# Side-chain preferences of a nanobody modelled against ribonuclease H

The target was ribonuclease H from a Lachnospiraceae bacterium, possibly a single domain of the protein: MSDIFKVNVYIETDNGSRKKLYRGFGAAVEYIRKNKQRESRIVSGVCYGTWNLAYILALTGALNLLKSPCIVTIYSDNEHVCDSISSGRVNDWRRNGWRTAKGEPIANTEEWRELYKALSNHELHYMHSTGKSAYSVEIQDAIKEVRNKGGYYQQAFCDSRG

The starting binder was a nanobody of 124 residues: QVQLVESGGGLVQAGGSLRLSCAASGRTSSIYAMGWFRQAPGKEREFVAAIKWDGDNTYYADSVKGRFTISRDNAKNTVYLQMNSLKPEDTAVYYCAAGIGFGFENREESYNYWGQGTQVTVSS

The two are predicted to dock like this:
Amino acid sequence: MSDIFKVNVYIETDNGSRKKLYRGFGAAVEYIRKNKQRESRIVSGVCYGTWNLAYILALTGALNLLKSPCIVTIYSDNEHVCDSISSGRVNDWRRNGWRTAKGEPIANTEEWRELYKALSNHELHYMHSTGKSAYSVEIQDAIKEVRNKGGYYQQAFCDSRG
Amino acid sequence: QVQLVESGGGLVQAGGSLRLSCAASGRTSSIYAMGWFRQAPGKEREFVAAIKWDGDNTYYADSVKGRFTISRDNAKNTVYLQMNSLKPEDTAVYYCAAGIGFGFENREESYNYWGQGTQVTVSS
């Protein structure tokens, strides 16, 4: 597969509460080149929302950095978001007008629509992560920086280059 | 859960034609693509053809382009593989596969559900 990069995506937030609150999120996108050199980029942002919303935004931001189809492994502790992707639930939602089985709009409908677009050109794998990654300090520093610059900041996906 | 049942395999003379069918049942709304793979004795399983579940995008291995056609009947949740101009090299067990979530049509790793396989034998 000379035309398809393998990338690892590591996602973190600065607050694990399930409640809606002001929180930071970030992701590291790690490219492994053919010469085994690792290149990485960080995205970060803030939102007022749940833990799930923050993960959706982080993953969308990370995937939007990719300029061509990739084989993507997502390392995350958010089982809801990742299971929704890997189980095919996102495809069910899309085909059912982004509604639950009961006919109610799903939570975070617009954010899921944008994530669906970002997912569509890639092969995706999910790895449940129980610990911090090699990028954890860099991600948390990027989150701290974006929180300090402006306080409240919703639905922006910024390319962080350090 | 998705279940896949292949049919239409058999013995055919070189130059002949055969049509394979794969009926999907269960949670079919989660499928993004369906495809066919084949495995000859002593060889690794290889990609043959795939079709996206939405739209008309089709994908073919170079070895079958121009001879095989994949199509879909959405009302029946069924895909077909029309195999024309068959060669002895096409002899294999043909497997139907369905991909859930997101993946690439020509990669075995992108497919989550597999049929039991149907034998196609092309005699000289």

The site on the target combined helical surface, around Ile85 to Arg95 and Tyr116 to Asn121, with strand residues Cys70, Ile71 and Glu123 to His125, and loop residues Ile4, Pro69, Gly88 and His122. The nanobody's CDR1 and CDR2 loops lay near the target's Asp92, Arg94 and Arg95, while CDR3 reached from the helices to the strands. Numbering runs sequentially along each chain and follows no antibody scheme.

All structures and effects described here came from prediction, and none was confirmed by experiment. Each candidate carried substitutions in the nanobody and was compared with the current lead, the best design up to that point.

## The C-terminal side of CDR3

The first candidate, S110A, removed a hydroxyl that had formed a hydrogen bond with the target's Glu123. It came out ahead in the prediction and became the current lead. Ala110 only grazed the glutamate, but backbone hydrogen bonds appeared from the binder's Ile100 to target Asn91 and from its Phe104 to target Glu123. Releasing the serine's bond may have let the loop settle more favorably.

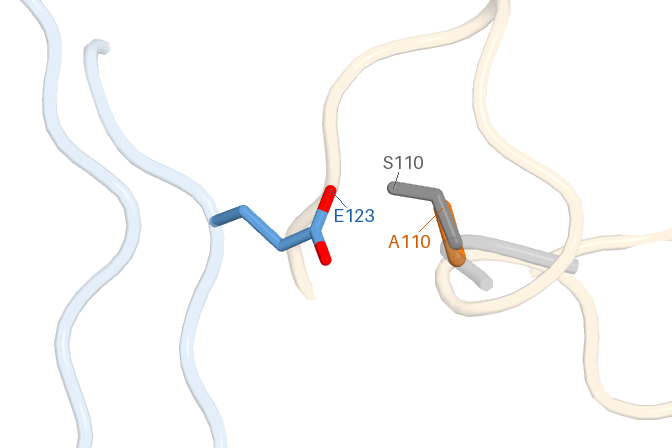
S110A beside target Glu123, with the old side chain in gray, the new one in orange and the target in blue. Throughout, dashed lines are the polar contacts of just the one model drawn; a bond that most other predictions lack is treated as absent in the text.

N112Q lengthened an amide side chain that had no lasting contact with the target. Predicted affinity was essentially unchanged. Gln112 also stayed clear of the target, and the substitution was not kept.

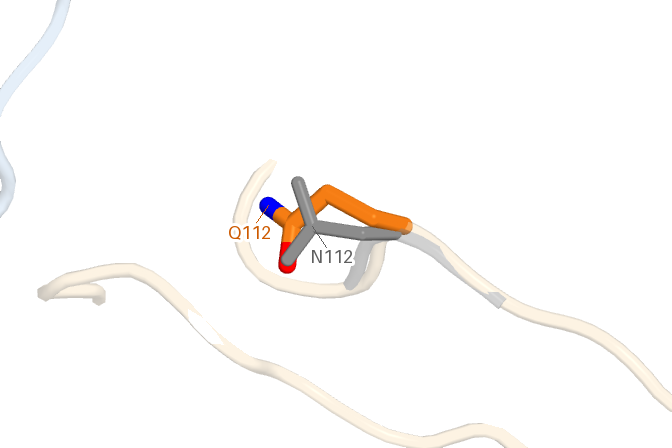
N112Q, with no target residue near enough to be drawn.

In E108P, proline replaced a glutamate that likewise lay outside the interface. By the model, this candidate was about as likely to bind as the current lead, which remained in place. Pro108 made no contact, and the loop apparently tolerated both the lost charge and the restricted backbone.

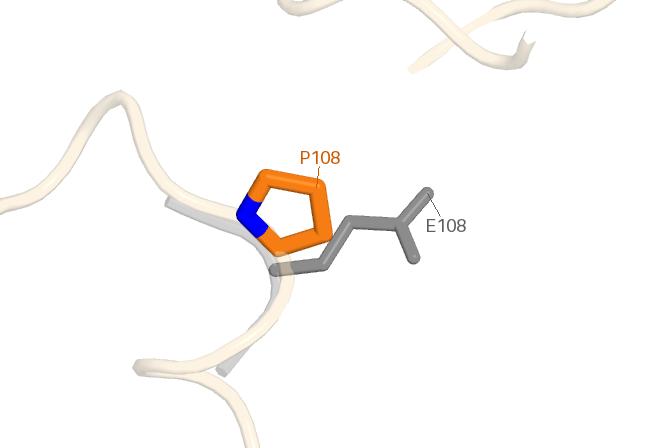
E108P, with no target residue in range.

## The CDR3 phenylalanines and their neighboring loops

F102N/E109L altered two very different positions. The binder's Phe102 had nestled among target Ile85, Val90, Tyr116, Leu119, Ser120 and Leu124, forming a backbone-to-backbone hydrogen bond with the last, whereas Glu109 had only brushed target Glu123 and His125. The pair was expected to reduce affinity sharply and was discarded. The model could not place the nanobody reliably. A small polar amide is a poor substitute for a ring in a largely hydrophobic pocket, although Leu109 may have contributed.

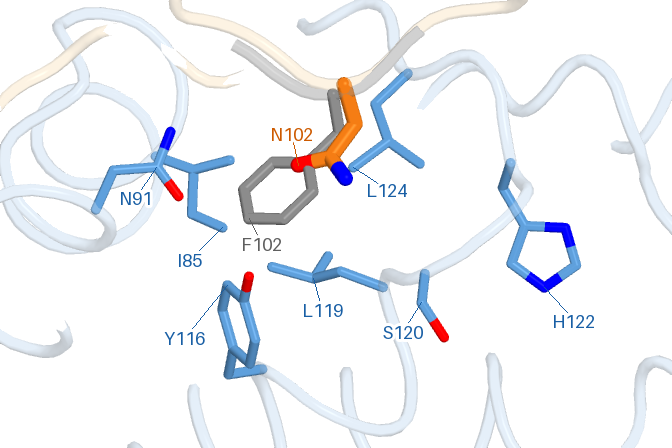
F102N among target Ile85, Tyr116, Leu119, Ser120 and Leu124.

F104H exchanged the second phenylalanine, which had rested against target Pro69, Cys70, Ile71, His122 and Glu123 while its backbone bonded to Glu123. This candidate was far less likely to bind, by the model, and was dropped. No dependable binding geometry emerged. Because the substitution was made alone, it showed that an aromatic ring as such was insufficient; the smaller, more polar imidazole probably covered this patch poorly.

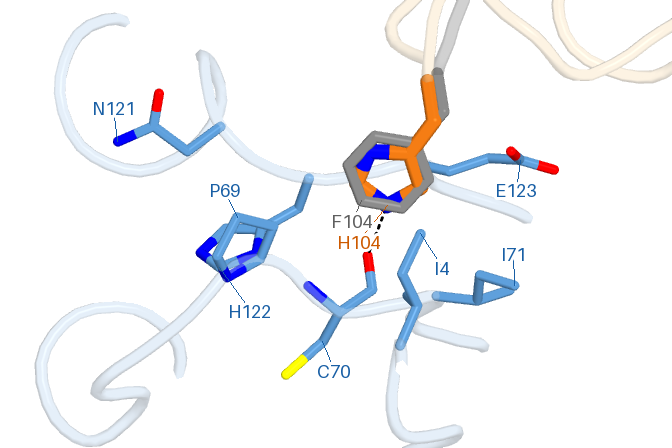
F104H beside target Pro69, Cys70, Ile71, His122 and Glu123.

S29R/R107N followed. In CDR1, Ser29 had hydrogen-bonded to target Asp92 and, through its backbone, to Arg95; in CDR3, Arg107 had lain against target Ile71 and Glu123, forming a salt bridge with the latter. The candidate came out behind in the prediction and was not retained.

Arg29 formed a salt bridge with Asp92 and kept the backbone bond, while Asn107 offered only a hydrogen bond to Glu123. The binder's Tyr32 gained a bond to the backbone of target Ser120, but Arg27 and Ser30 lost their hydrogen bonds to target Ser87 and Asp92, respectively. The new charge pair apparently failed to offset these losses, though the two substitutions could not be separated.

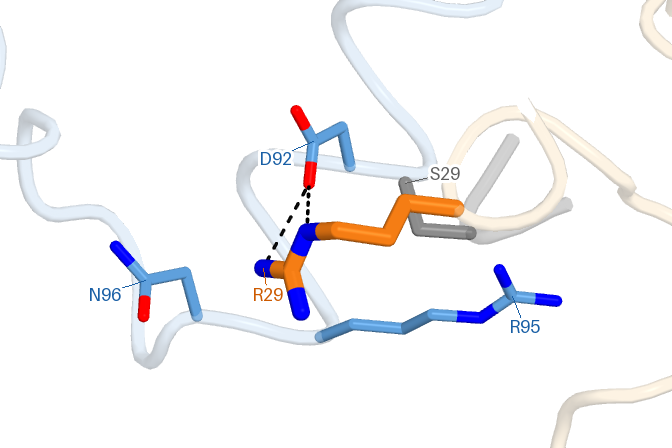
S29R near target Asp92, Arg95 and Asn96.

W53V/F102I put branched aliphatic residues in place of Trp53, a CDR2 residue in marginal contact with target Arg95, and Phe102, the occupant of the Ile85 and Leu119 pocket. A large reduction in affinity was expected, and the current lead stood. The complex could not be modelled with confidence. Isoleucine may have lacked the reach and flat shape of the phenyl ring, although the loss of the tryptophan could also have mattered.

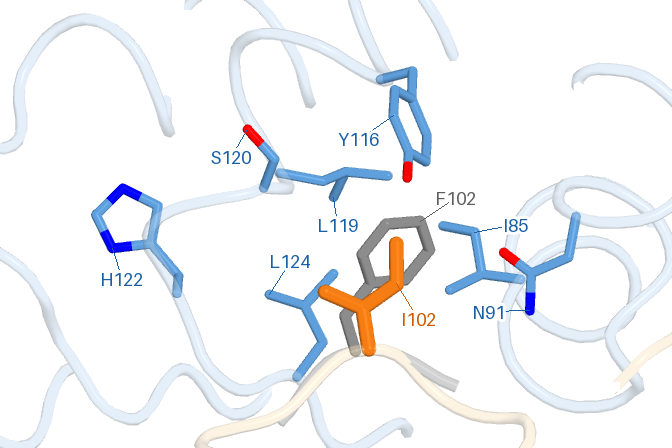
F102I among target Ile85, Tyr116, Leu119 and Leu124.

S29V/F104M removed the hydroxyl that bonded to target Asp92, together with the ring lying on target Pro69 and Ile71. The candidate fell far behind in the prediction and was set aside. Its position on the target was again uncertain. Valine has no side-chain hydrogen-bond donor, and flexible methionine lacks a rigid face, so either could have been responsible.

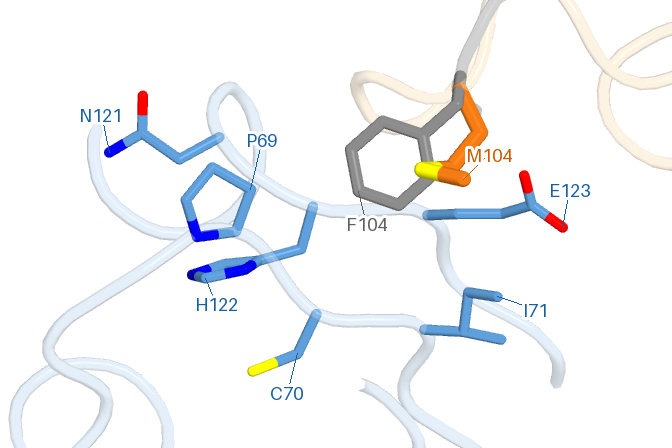
F104M, laid onto the earlier design's pose, beside target Pro69, Cys70, Ile71, His122 and Glu123.

## CDR2 and the flanks of CDR3

G55N/I100V changed a CDR2 glycine with no stable target contact and an isoleucine that touched target Ser87 and bonded through its backbone to Asn91. The pair was expected to enhance affinity, and it became the current lead. Val100 preserved both interactions and also met target Gly88, while Asn55 remained outside the interface. The shorter side chain may have fitted more closely against these small residues, but neither substitution was tested alone.

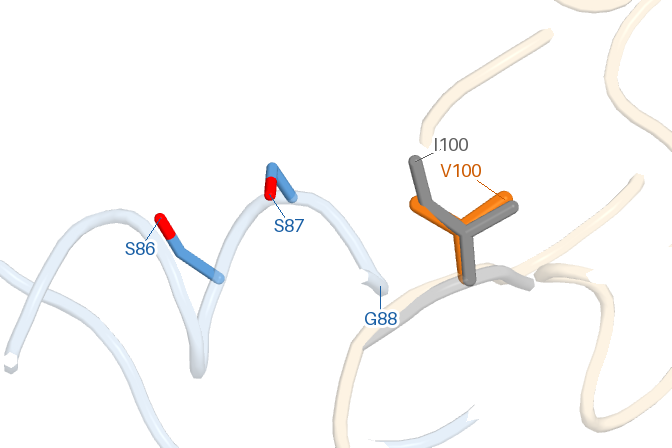
I100V against target Ser86, Ser87 and Gly88.

E105P introduced proline just after Phe104, replacing a glutamate that did not engage the target. The prediction put it level with the current lead, so it was not adopted. Pro105 was equally uninvolved, suggesting that the charge here was dispensable.

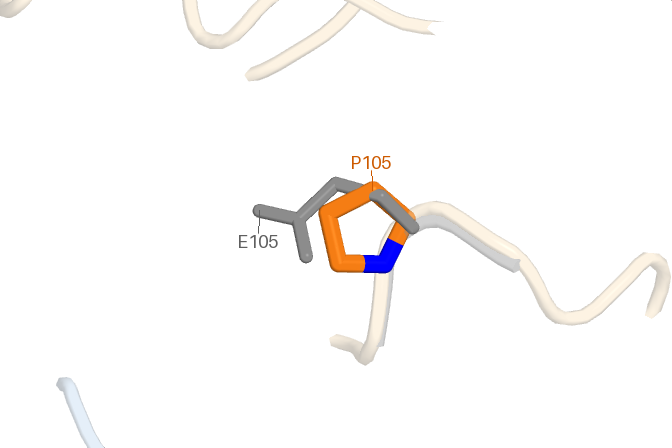
E105P, with no target residue close enough to be shown.

D54N/G101D moved a negative charge from CDR2 to CDR3. Asp54 had formed salt bridges with target Arg94 and Arg95, and Gly101 had passed lightly over target Ile85, Ser86 and Asn91. By the model, binding became much less likely, and the candidate was rejected.

Asn54 retained only glancing contacts, while Asp101 met target Ser86 and hydrogen-bonded to Tyr126. The binder's Arg27 lost its links to target Ser87 and Asp92, and Phe102 lost target Val90. Both neutralizing the arginines' partner and crowding the glycine position were plausible causes.

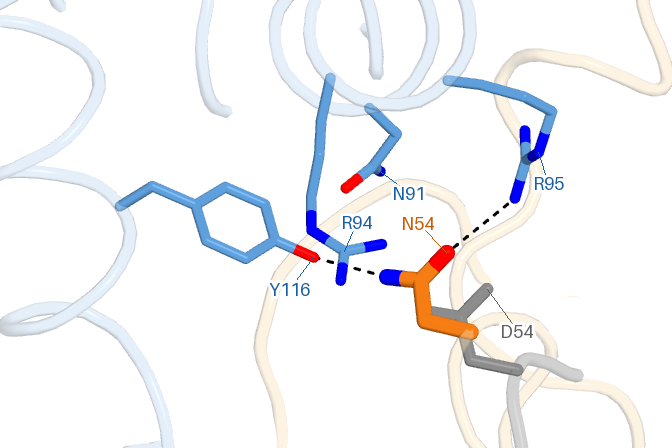
D54N near target Asn91, Arg94, Arg95 and Tyr116.

## The CDR3 segment between the helices and strands

In G103P/F104L, Gly103 had been in slight contact with target His122 and Glu123, and Phe104 had covered the patch around target Pro69 and Ile71, now including Ile4. The candidate finished far behind in the prediction and was not kept.

Pro103 scarcely reached Glu123. Leu104 held on to His122 and Glu123 but lost Ile4, Pro69, Cys70 and Ile71, and the binder's Phe102 parted from target Val90 and Leu124, backbone bond included. New contacts from the binder's Thr28, Tyr32 and Ala110 did not compensate. Leucine was probably too small, and proline may have distorted the backbone between the two hydrophobic side chains.

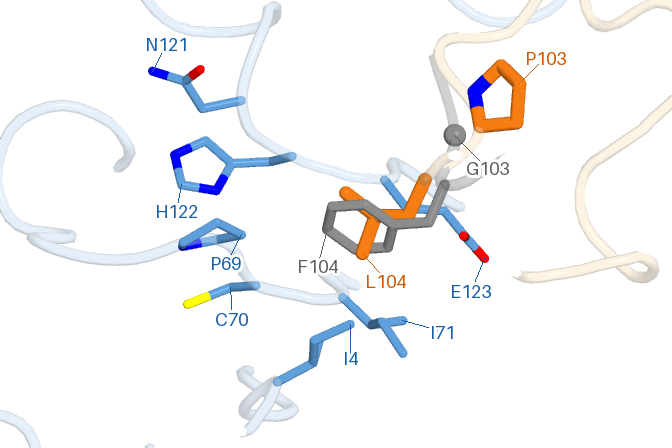
G103P/F104L beside target Ile4, Pro69, Cys70, Ile71, His122 and Glu123.

F102V/R107I replaced both the ring in the target's Ile85 and Leu119 pocket and the arginine paired with target Glu123. Affinity was expected to drop steeply, leaving the current lead unchanged. The model found no convincing arrangement of the two proteins. Valine would presumably underfill the pocket, and isoleucine could not supply the salt bridge.

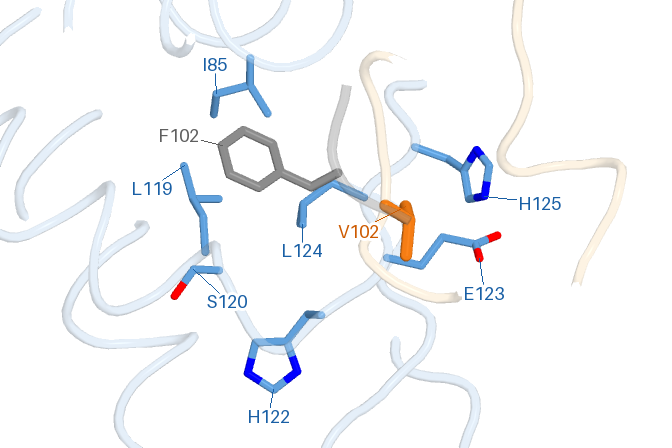
F102V, laid onto the earlier design's pose, near target Ile85, Leu119, Ser120 and Leu124.

G101N/F102L changed the glycine skimming target Ile85, Ser86 and Asn91 along with the adjacent pocket-filling ring. This candidate was far less likely to bind, by the model, and was discarded. Asn101 touched target Ser86 and bonded to the backbone of Leu124. Leu102 kept its own backbone bond to Leu124, but its packing shrank to target Tyr116 and Leu119. An incompletely filled pocket, a crowded position 101, or both could account for the result.

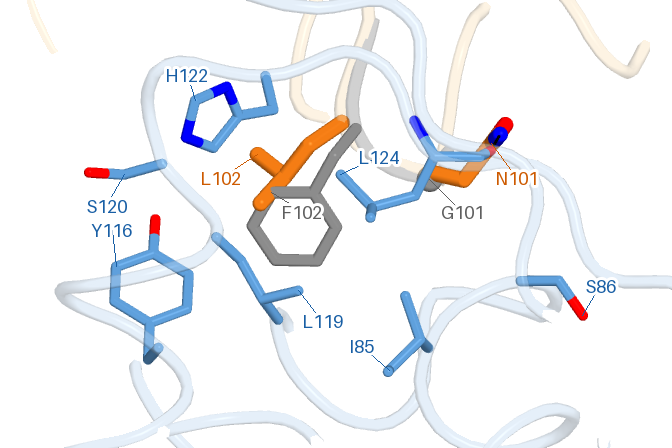
G101N/F102L among target Ile85, Ser86, Tyr116, Leu119 and Leu124.

G99M/E105P involved two residues that had made no persistent contact with the target. The candidate came out ahead in the prediction and took over as the current lead. Neither new side chain engaged the target, but the binder's Tyr32 gained a hydrogen bond to the backbone of target Ser120, Ala110 settled against target Glu123, and Phe102 lost target Val90. Since E105P alone had been neutral, the gain pointed to Met99, by itself or with the proline. The contacts did not explain it directly; a better-supported loop shape was one possibility.

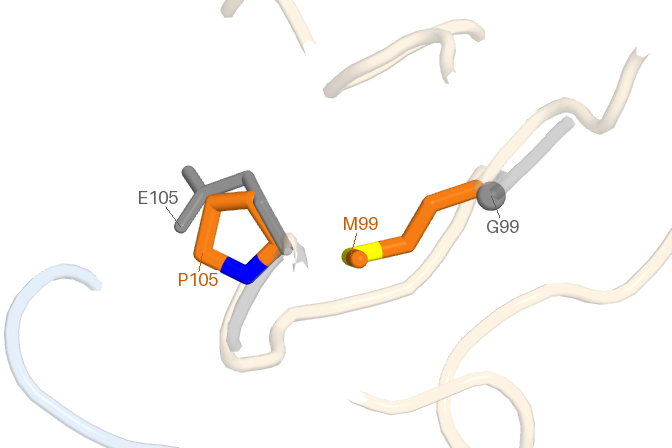
G99M/E105P, with no target residue near enough to appear.

G101F, made alone, placed a large ring where glycine had only skirted target Ile85, Ser86 and Asn91. It was expected to reduce affinity greatly and was not carried forward. Phe101 did contact target Ile85 and Leu124, but these residues already lined the pocket of the binder's Phe102. As the aspartate and asparagine candidates had also fared badly, the loop probably needed glycine's small size or backbone freedom here.

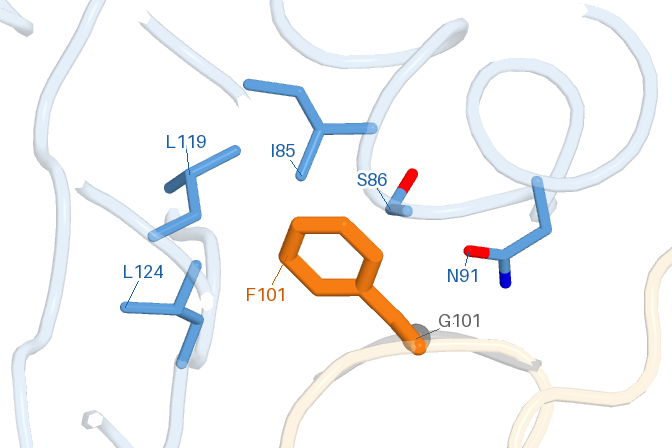
G101F among target Ile85, Ser86, Asn91, Leu119 and Leu124.

D54L/F102Y removed the carboxylate paired with target Arg94 and Arg95 and added a hydroxyl to the ring contacting target Ile85, Tyr116, Leu119 and Leu124. In the prediction it trailed the current lead by a wide margin, and it was dropped.

Tyr102 preserved the ring's contacts and added a hydrogen bond to target Asn91. Leu54 merely leaned on Arg94, and the binder's Ser29 and Ile31 lost their backbone bonds to target Arg95. This pattern suggested the missing salt bridges as a cause, although a penalty for burying the hydroxyl could not be excluded.

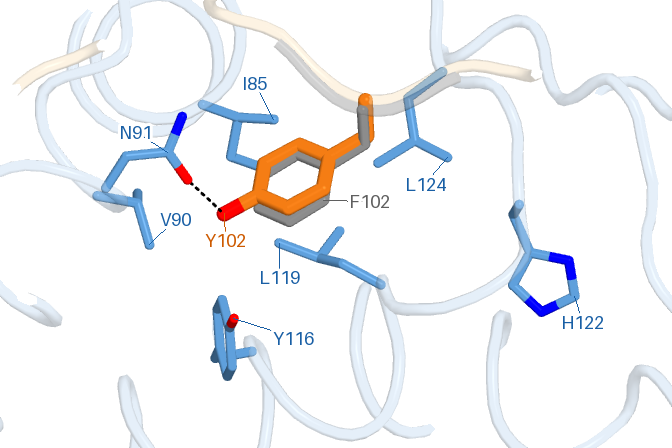
F102Y among target Ile85, Val90, Asn91, Tyr116, Leu119 and Leu124.

F104Y/A110Y introduced tyrosines in place of the ring covering the target's Pro69 and Ile71 patch and the alanine resting on target Glu123. The model judged binding far less likely, and the current lead was retained. No trustworthy complex was obtained. The added hydroxyl may have suited the patch poorly, or Tyr110 may have been too bulky beside the glutamate.

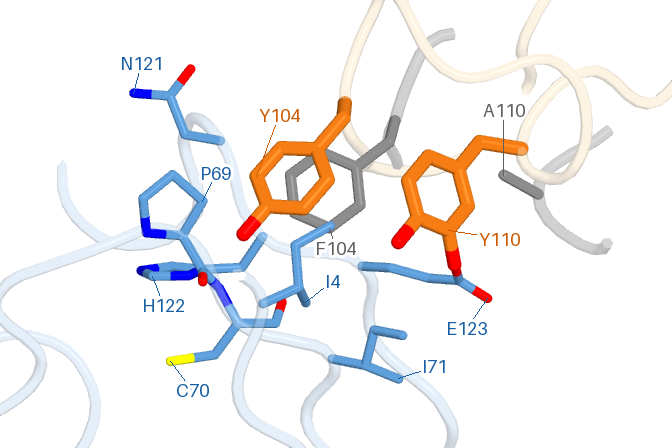
F104Y/A110Y near target Ile4, Pro69, Cys70, Ile71, His122 and Glu123.

## What the target asks of a binder

The best design overall carried G55N/G99M/I100V/E105P/S110A. It came out far ahead of the starting nanobody in the prediction, with a confidently modelled interface.

Its sequence was: QVQLVESGGGLVQAGGSLRLSCAASGRTSSIYAMGWFRQAPGKEREFVAAIKWDNDNTYYADSVKGRFTISRDNAKNTVYLQMNSLKPEDTAVYYCAAMVGFGFPNREEAYNYWGQGTQVTVSS

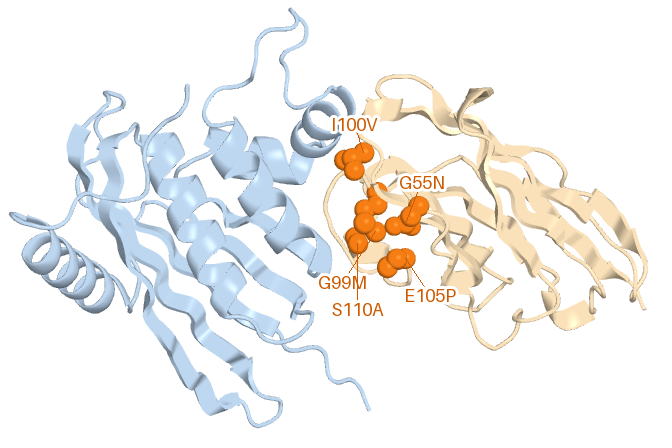
The final complex, with the target in pale blue, the binder in pale orange and side chains differing from the start as orange spheres.

The predictions favored two phenylalanines at the center of CDR3. Phe102 filled the pocket of target Ile85, Tyr116, Leu119 and Leu124, and Phe104 covered the patch around target Ile4, Pro69, Cys70 and Ile71, while their backbones bonded to target Leu124 and Glu123, respectively. Every candidate replacing either ring fared far worse, although only F104H tested such a change alone. Glycine was favored at binder position 101 and, less certainly, at 103.

Around this core, the preferred designs matched the target's charges: binder Asp54 faced Arg94 and Arg95, Arg107 faced Glu123, and Arg27 and the Ser29 hydroxyl faced Asp92. The evidence for these preferences came from paired substitutions or, for Arg27, from contacts alone.

The predicted gains arose at the margins, with alanine at binder position 110, valine at 100 together with asparagine at 55, and methionine at 99 together with proline at 105. Positions 108 and 112 tolerated the substitutions tried. Overall, the predictions favored modest adjustment of these flanking residues, and argued against replacing the phenylalanines, adding bulk at position 101 or giving up the salt bridges, even in exchange for new contacts.